User: The target is a Kp4-domain-containing protein from Sordariales.

Target sequence: MKLSSIISFAAFSSALALPTSADQSENPATLVTRDLGINCRGSVLCNAPAYGDNAAKRLQAYINNGIQTSRVYRNGEHIACVSRDGTGLRTKGGFCAFLQGTTRNIDGGSIKLLIGYIVNHGCVVCGSVPIDYQNGSNNPANGILTINAVEDTANPCLNGIC

Starting binder sequence: NEELKEKFKEFVKKAKKAESSLGFFKLMLAMLLEILDTLDENSPEYKAMQKFFDEFVDFVDDNDLDLTKEEKEEFLKRFEKLFYEVFQ

The two are predicted to dock like this:
Amino acid sequence: MKLSSIISFAAFSSALALPTSADQSENPATLVTRDLGINCRGSVLCNAPAYGDNAAKRLQAYINNGIQTSRVYRNGEHIACVSRDGTGLRTKGGFCAFLQGTTRNIDGGSIKLLIGYIVNHGCVVCGSVPIDYQNGSNNPANGILTINAVEDTANPCLNGIC
Amino acid sequence: NEELKEKFKEFVKKAKKAESSLGFFKLMLAMLLEILDTLDENSPEYKAMQKFFDEFVDFVDDNDLDLTKEEKEEFLKRFEKLFYEVFQ
Repeated sequence: MKLSSIISFAAFSSALALPTSADQSENPATLVTRDLGINCRGSVLCNAPAYGDNAAKRLQAYINNGIQTSRVYRNGEHIACVSRDGTGLRTKGGFCAFLQGTTRNIDGGSIKLLIGYIVNHGCVVCGSVPIDYQNGSNNPANGILTINAVEDTANPCLNGIC
Repeated sequence: NEELKEKFKEFVKKAKKAESSLGFFKLMLAMLLEILDTLDENSPEYKAMQKFFDEFVDFVDDNDLDLTKEEKEEFLKRFEKLFYEVFQ
């Protein structure tokens, strides 16, 4: 017997989904969706304090205090992480900052600016900002810096600047 | 173990009273994560609990954090059954 109200979910990737890019490909004549620019969206785990809290400001602090401004980051590379227990002793999950949807290499100085935009936008836990925001564009076509849930912060860093 | 069982009983009382989908989700996540932190990650018990965790998170995400009363009750029943299978 099928449980029609509970559908088997093969959407494991959607728990880590990035709400920032999916809508722009489907919106020919509508208003620019909230996913096309700076936003505070992320995984449903961003709504669970037990998975992590105040991640945006904590990540900003790690980045501001520890990032090497000349270091270059690539798409998908974890830049900074907050473990879900807040201590970094033993945890498999938490929130990280990383680049997404870009072929560009972005330096640490730009990362400092970008994380600041997310925090100043009012994001508490998760959020995303277009890389081109530092150039005056709210268009994510060339990628984003995002803060979102990850299954394992320990690869490559447990807690702090990666 | 007895401390965790007592926490679970209190969690069930709170979860049954939760009026909002967000409140229910927060309670479920907090209890699930505490249990997962207790279990050996290589055990079949951990794997079963992790599978339930993933299934619940995916369901909530798919429904935009908007659950019916019946859906909350069903997930709570499944969690209770799994908890007592794991911790007898």

Expert: All structures and binding effects discussed here are predicted by computation, not measured in a laboratory.

User: Determine whether the A30Y/E55N variant retains, exceeds, or falls short of the binding of the starting sequence.

Expert: It is predicted to fall far short. Binder A30, in helix 2, only grazes target A50, and E55, in helix 3, has no consistent partner. The variant has no reliable bound structure. Tyrosine may be too bulky at position 30, but the two substitutions cannot be judged separately.

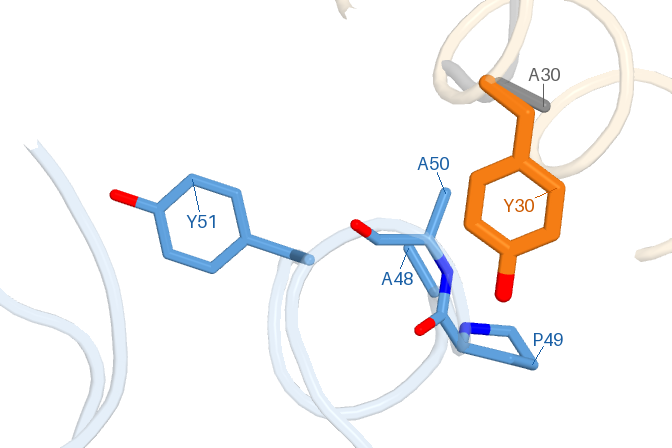
A30Y near target A48, P49, A50 and Y51, with the old side chain gray, the new one orange and target residues blue. Here and below, any dashes link polar atoms that lie close in one sampled model; the discussion ignores those that don't recur across predictions.

User: Does L33M/D61T reduce how well the binder holds onto the target?

Expert: Yes, the predicted hold is greatly reduced. Binder L33, in helix 2, rests against target A50, Y51 and R84, while D61, in helix 3, lies against target V44. No dependable complex emerges with methionine and threonine there. Two contact points change together, so either could be responsible.

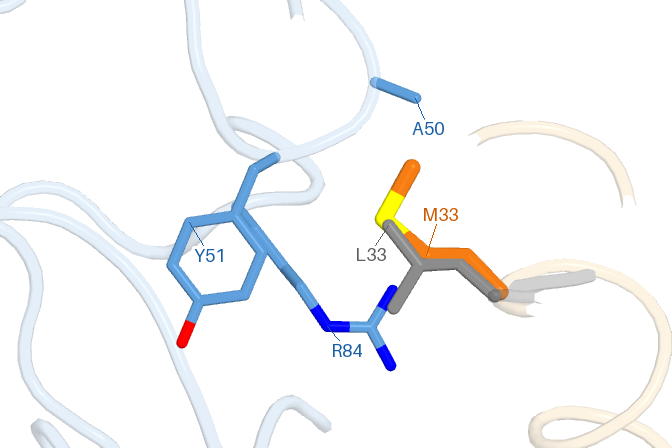
L33M beside target A50, Y51 and R84.

User: Tell me what F53H/E74K does to affinity for the target.

Expert: It lowers the predicted affinity. In binder helix 3, F53 brushes target L45, whereas histidine brushes Y51 instead. Position 74, in helix 4, stays out of contact. The binder shifts, losing the salt bridge from its E41 to target K92 and the contact of its L65 with target N47. Binder D54 also approaches the like-charged target E151. These changes plausibly explain the loss, though neither substitution is isolated.

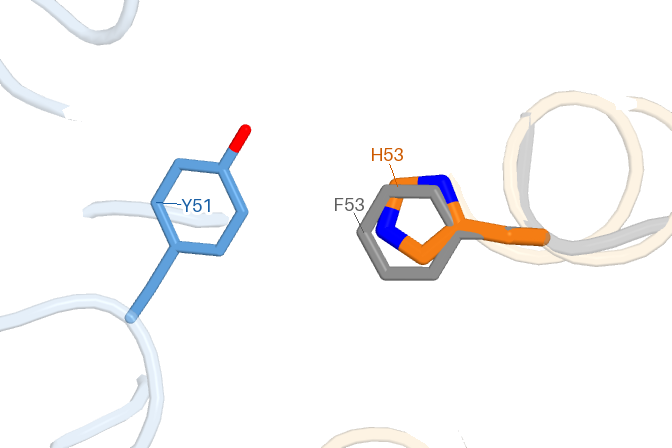
F53H beside target Y51.

User: Does the L33M/D61L variant lose affinity for the target?

Expert: Yes, a great deal is predicted to be lost. The binding arrangement becomes uncertain, with no clear replacement for the contacts of binder L33 with target A50, Y51 and R84, or of binder D61 with target V44. Both variants carrying L33M fare badly, but both also remove the acid at position 61, so methionine cannot be singled out.

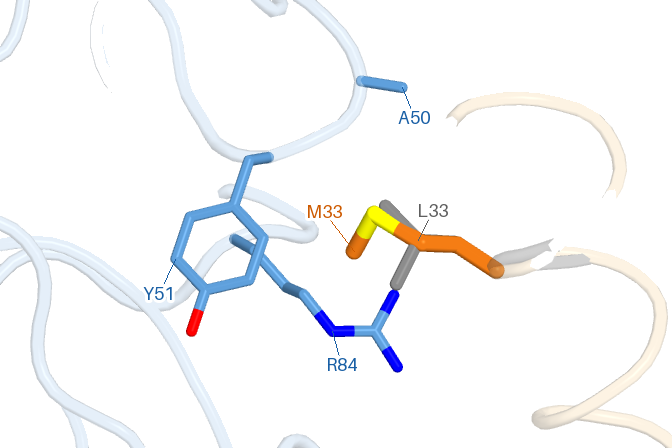
L33M with target A50, Y51 and R84.

User: How does D61E compare in binding with the starting sequence?

Expert: It exceeds it in the predictions. Binder D61 touches only target V44. With a shift in the binder's placement, glutamate lies against both S43 and V44 and hydrogen bonds to the V44 backbone. Its extra methylene probably helps the carboxylate reach the backbone while keeping the same charge. This variant becomes the parent sequence, the one that new substitutions are made in and compared with.

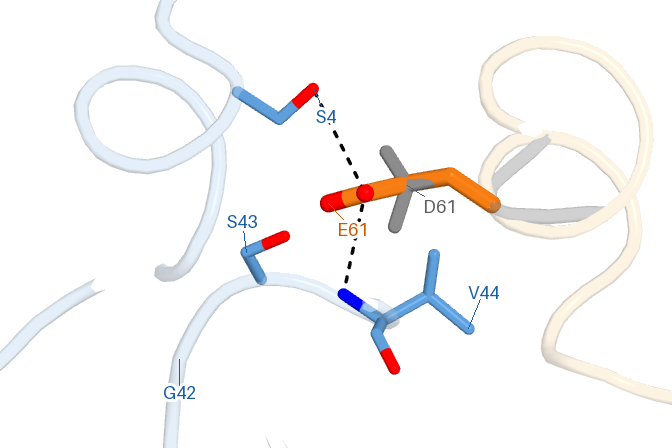
D61E near target G42, S43 and V44.

User: Does K26H/E61Y weaken the binder's hold?

Expert: Yes, the modelled hold is much weaker. Binder K26, in helix 2, leans on target P49, and E61 supplies the backbone hydrogen bond to target V44. Both flexible side chains give way to rings, and no trustworthy complex results. Tyrosine may fit poorly where glutamate sits, although histidine could also contribute.

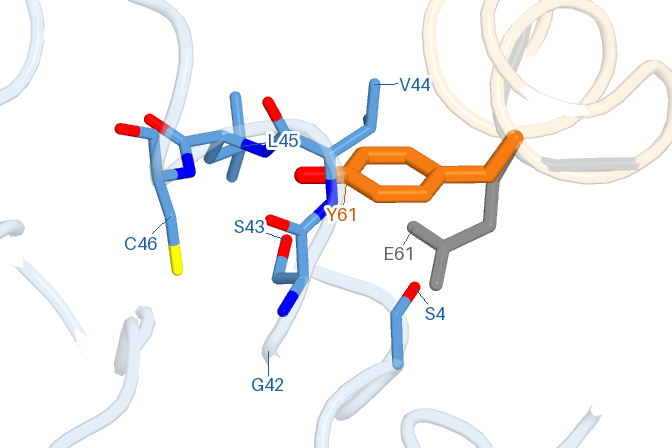
E61Y near target G42, S43, V44, L45 and C46.

User: What does D54R do to affinity?

Expert: It lowers the computed affinity. Binder D54, in helix 3, has no lasting target contact, while arginine forms a salt bridge with target E151. That pairing looks favorable, so the contacts do not explain the decline. A new salt bridge does not guarantee a better design, and the parent sequence keeps D54.

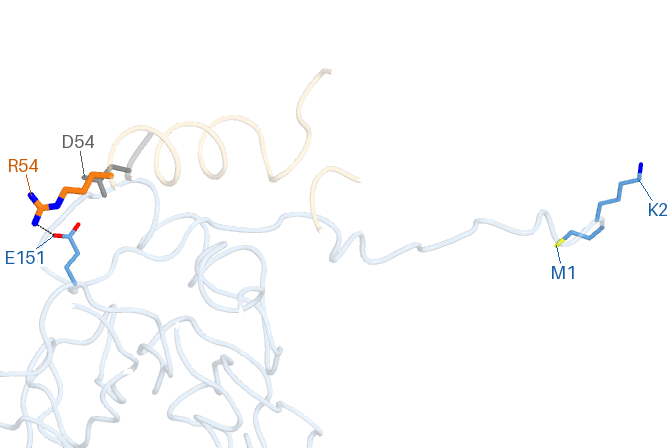
D54R with target M1, K2 and E151.

User: Does the L22V variant lose affinity?

Expert: Yes, the predicted loss is large. Binder L22, in helix 2, makes only glancing contact with target N47. Valine loses it, and the binder shifts. So light a contact hardly accounts for the effect. Leucine's greater length may also support the binder's own packing or its seating on the target.

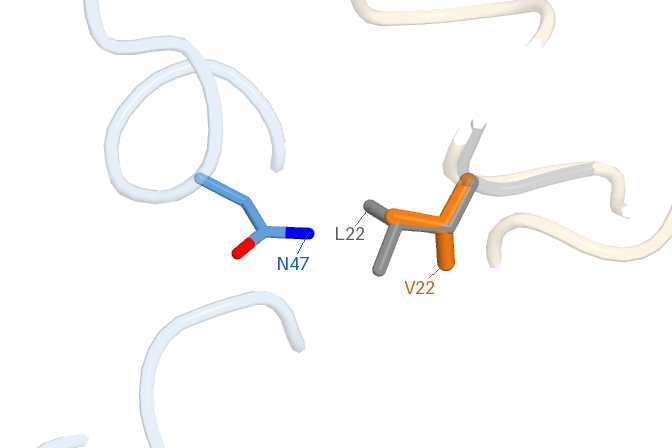
L22V near target N47.

User: Determine whether E41L retains, exceeds, or falls short of the binding of the parent sequence.

Expert: It falls far short in the predictions. Binder E41 sits in a loop and, in this parent sequence, just reaches target K92. Leucine instead grazes target R90 as the binder moves. Both target residues are positively charged, so an acid probably suits this area better than a hydrocarbon, even without close contact.

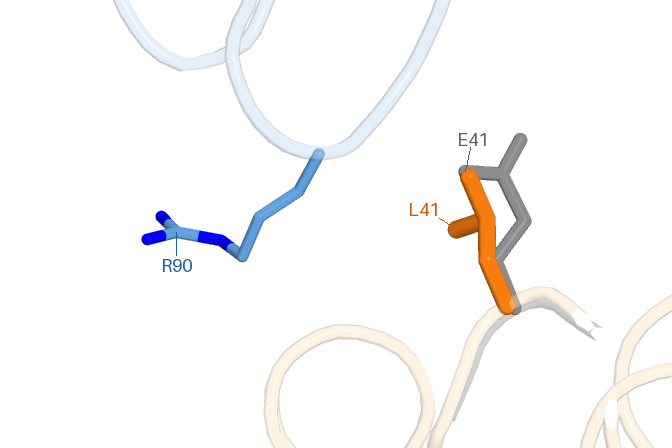
E41L near target R90.

User: Does D58S reduce the hold on the target?

Expert: No, the predicted hold is about the same. Binder D58, in helix 3, forms a salt bridge with target K2. Serine has no regular partner, while binder D37 gains a contact with target R90. The K2 bridge seems dispensable, or its loss is offset. The parent sequence stays as it is.

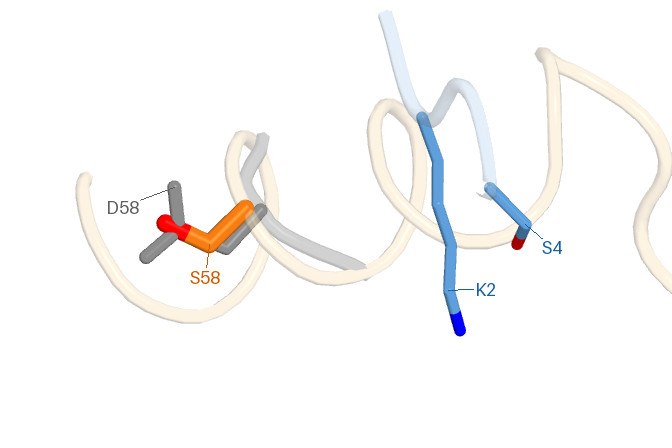
D58S near target K2 and S4.

User: Tell me what V60I/E61M does to affinity.

Expert: It sharply lowers the predicted affinity. In binder helix 3, V60 lightly touches target V44, and E61 contacts S43 and V44. The variant has no convincing bound structure. Methionine cannot reproduce glutamate's charge or strong hydrogen bonding, and isoleucine may crowd the site, but their effects are not separated.

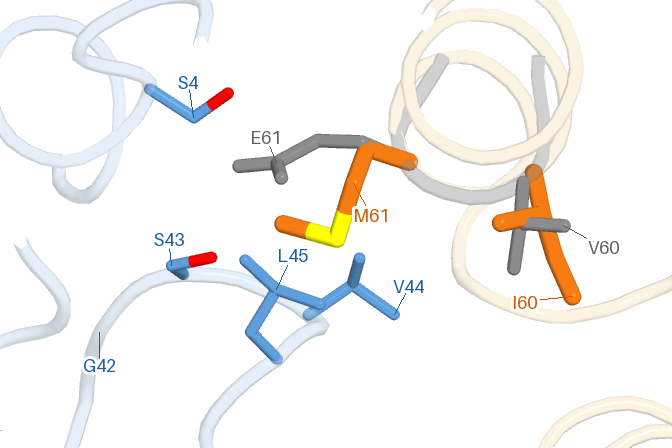
V60I and E61M near target G42, S43, V44 and L45.

User: Does the K26Q/D58N variant lose affinity?

Expert: No, it is predicted to gain affinity. Like lysine, binder Q26 lies against target P49, and its amide adds a hydrogen bond to the backbone of target N47. Binder N58 gives up the salt bridge to target K2. Since losing that bridge changes little in D58S, the new hydrogen bond is the likelier source of the gain, though K26Q is not tested alone. Both substitutions enter the parent sequence.

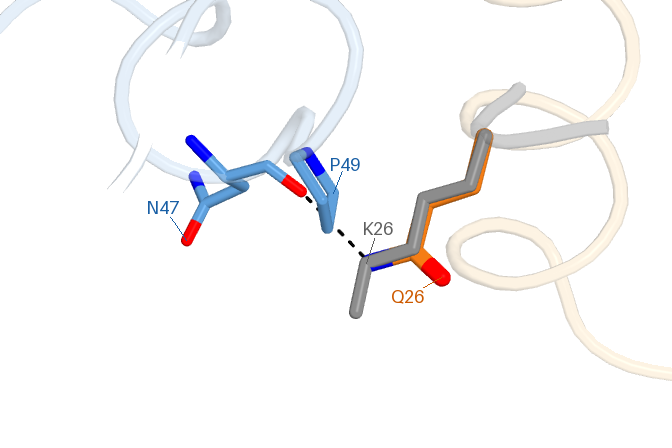
K26Q beside target N47 and P49.

User: Does L22A/E61Q retain, exceed, or fall short of the parent sequence's binding?

Expert: It is expected to fall far short. Binder A22 loses leucine's light touch on target N47. Binder Q61 still contacts target S43 and V44 and hydrogen bonds to the V44 backbone. However, the binder shifts, separating its F25 from target A48 and its L65 from target V44 and N47. As with L22V, shortening position 22 may unsettle the interface, though losing the charge at 61 could matter too.

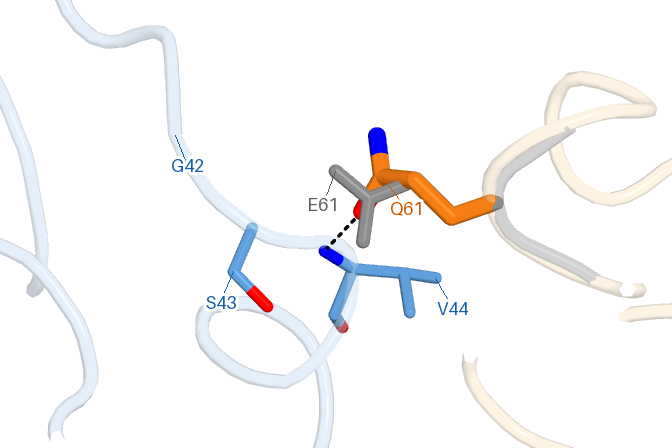
E61Q near target G42, S43 and V44.

User: Does F25Y loosen the hold on the target?

Expert: Yes, the computed hold is far looser. Binder F25, in helix 2, nestles against the nonpolar target residues V44 and A48. Tyrosine adds only a hydroxyl, yet the complex can no longer be modelled with confidence. The site probably lacks either room or a hydrogen-bonding partner for that group.

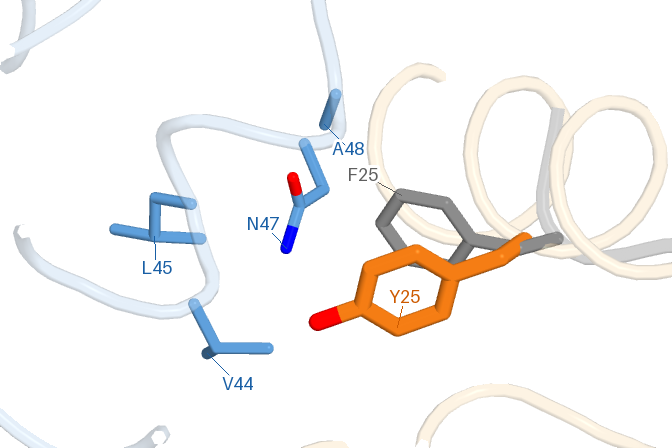
F25Y among target V44, L45, N47 and A48.

User: What is the effect of A30M/L33H on affinity?

Expert: The predicted affinity drops steeply. Binder A30 skims target A50, and L33 fits against target A50, Y51 and R84. The variant finds no reliable placement. Methionine adds bulk, and histidine puts a polar ring on a largely nonpolar contact. Either could be harmful, and neither position is ever changed alone.

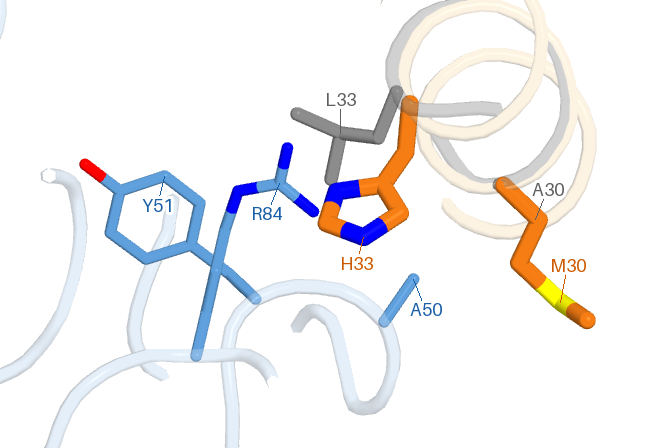
A30M and L33H near target A50, Y51 and R84.

User: Does the D37E variant lose affinity?

Expert: Yes, the predictions show a loss. Binder D37, in helix 2, forms a salt bridge with target R84. Glutamate loses it and merely brushes target R90 as the binder shifts. The charge is unchanged, so the shorter aspartate probably places it better. The same lengthening that helps at position 61 hurts here.

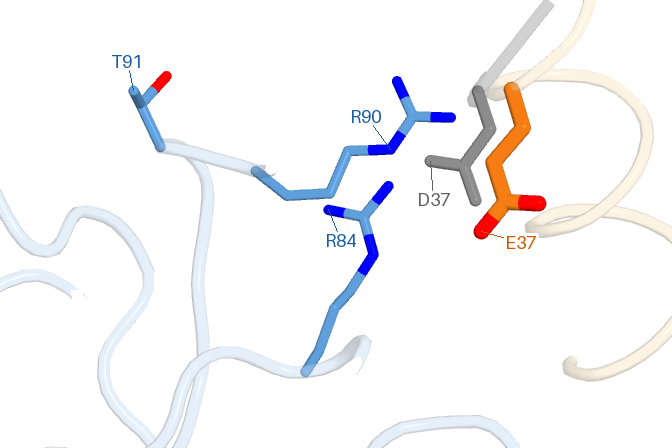
D37E near target R84, R90 and T91.

User: Determine how L29V/D54R compares in binding with the parent sequence.

Expert: It is predicted to exceed it. In binder helix 2, V29 keeps leucine's contacts with target L45 and A48, while binder R54 forms a salt bridge with target E151. The binder resettles, its D37 gaining a salt bridge with target R90 and its F53 pressing against target L45.

D54R alone is unfavorable in an earlier parent sequence despite the same E151 bridge, so context matters. The smaller valine may let the helices seat better, but K26Q/D58N is now present too, and L29V is not tested alone. Both substitutions are carried forward.

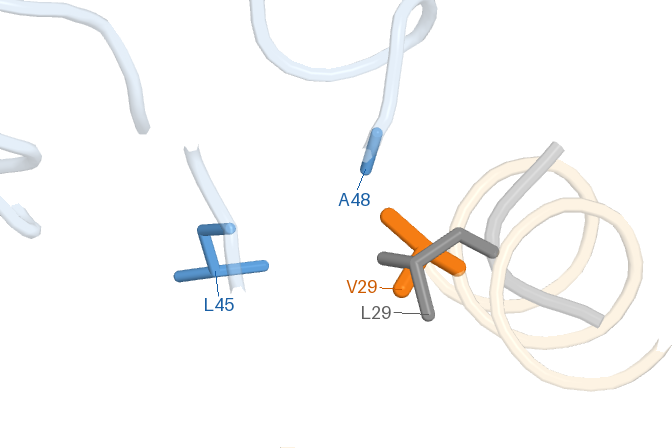
L29V beside target L45 and A48.

User: Does F25L/E61D reduce the binder's hold?

Expert: Yes, the predicted hold is greatly reduced. Binder F25 now contacts target V44 and L45, whereas leucine reaches only V44. Binder D61 keeps the hydrogen bond to the target V44 backbone and adds one to S43. The binder shifts, bringing its R54 against target E151 and its V57 against V44, but parting its F53 from target Y51. Lost aromatic packing may outweigh these gains, although aspartate at 61 is also the poorer choice in the starting sequence.

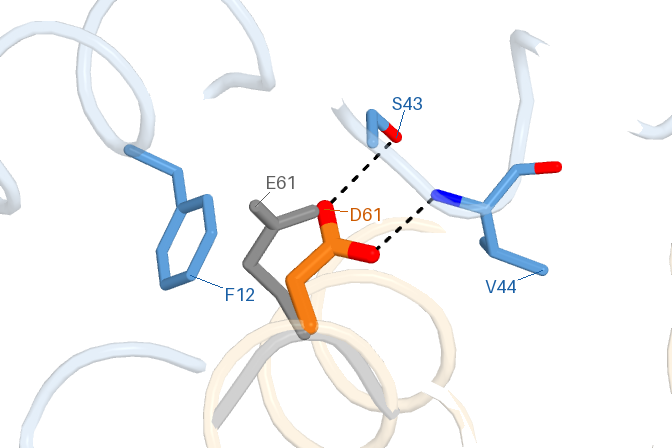
E61D with target F12, S43 and V44.

User: Which design is best overall, and what does this target want from a binder?

Expert: The best carries K26Q/L29V/D54R/D58N/D61E. It has a confidently modelled interface and is predicted to bind far better than the starting design.

Final binder sequence: NEELKEKFKEFVKKAKKAESSLGFFQLMVAMLLEILDTLDENSPEYKAMQKFFREFVNFVEDNDLDLTKEEKEEFLKRFEKLFYEVFQ

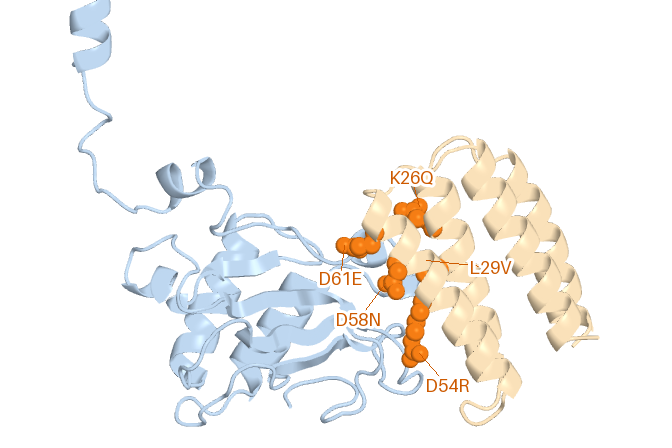
The whole final complex, with the target pale blue, the binder pale orange and side chains that differ from the start as orange spheres.

The predictions favor nonpolar side chains over the target's helical stretch from V44 to Y51. Binder F25, V29, L33, F53, V57, V60 and L65 provide this surface, with unmodified phenylalanine preferred to tyrosine at 25. Beside them, binder Q26 and E61 supply polar groups long enough to reach the backbone of target N47 and V44.

Around that patch, the predictions favor complementary charges: a short acid at binder 37 for target R84 and R90, and glutamate at binder 41 for target K92. Arginine at binder 54 pairs with target E151, but is favored only in combination with other substitutions. Binder 58 needs no charge.

The changes to avoid are shortening binder L22, adding a hydroxyl to F25, lengthening D37 and making E41 hydrophobic. Enlarging A30 or replacing L33, F53 or E61 also looks risky, though that evidence comes mostly from paired substitutions.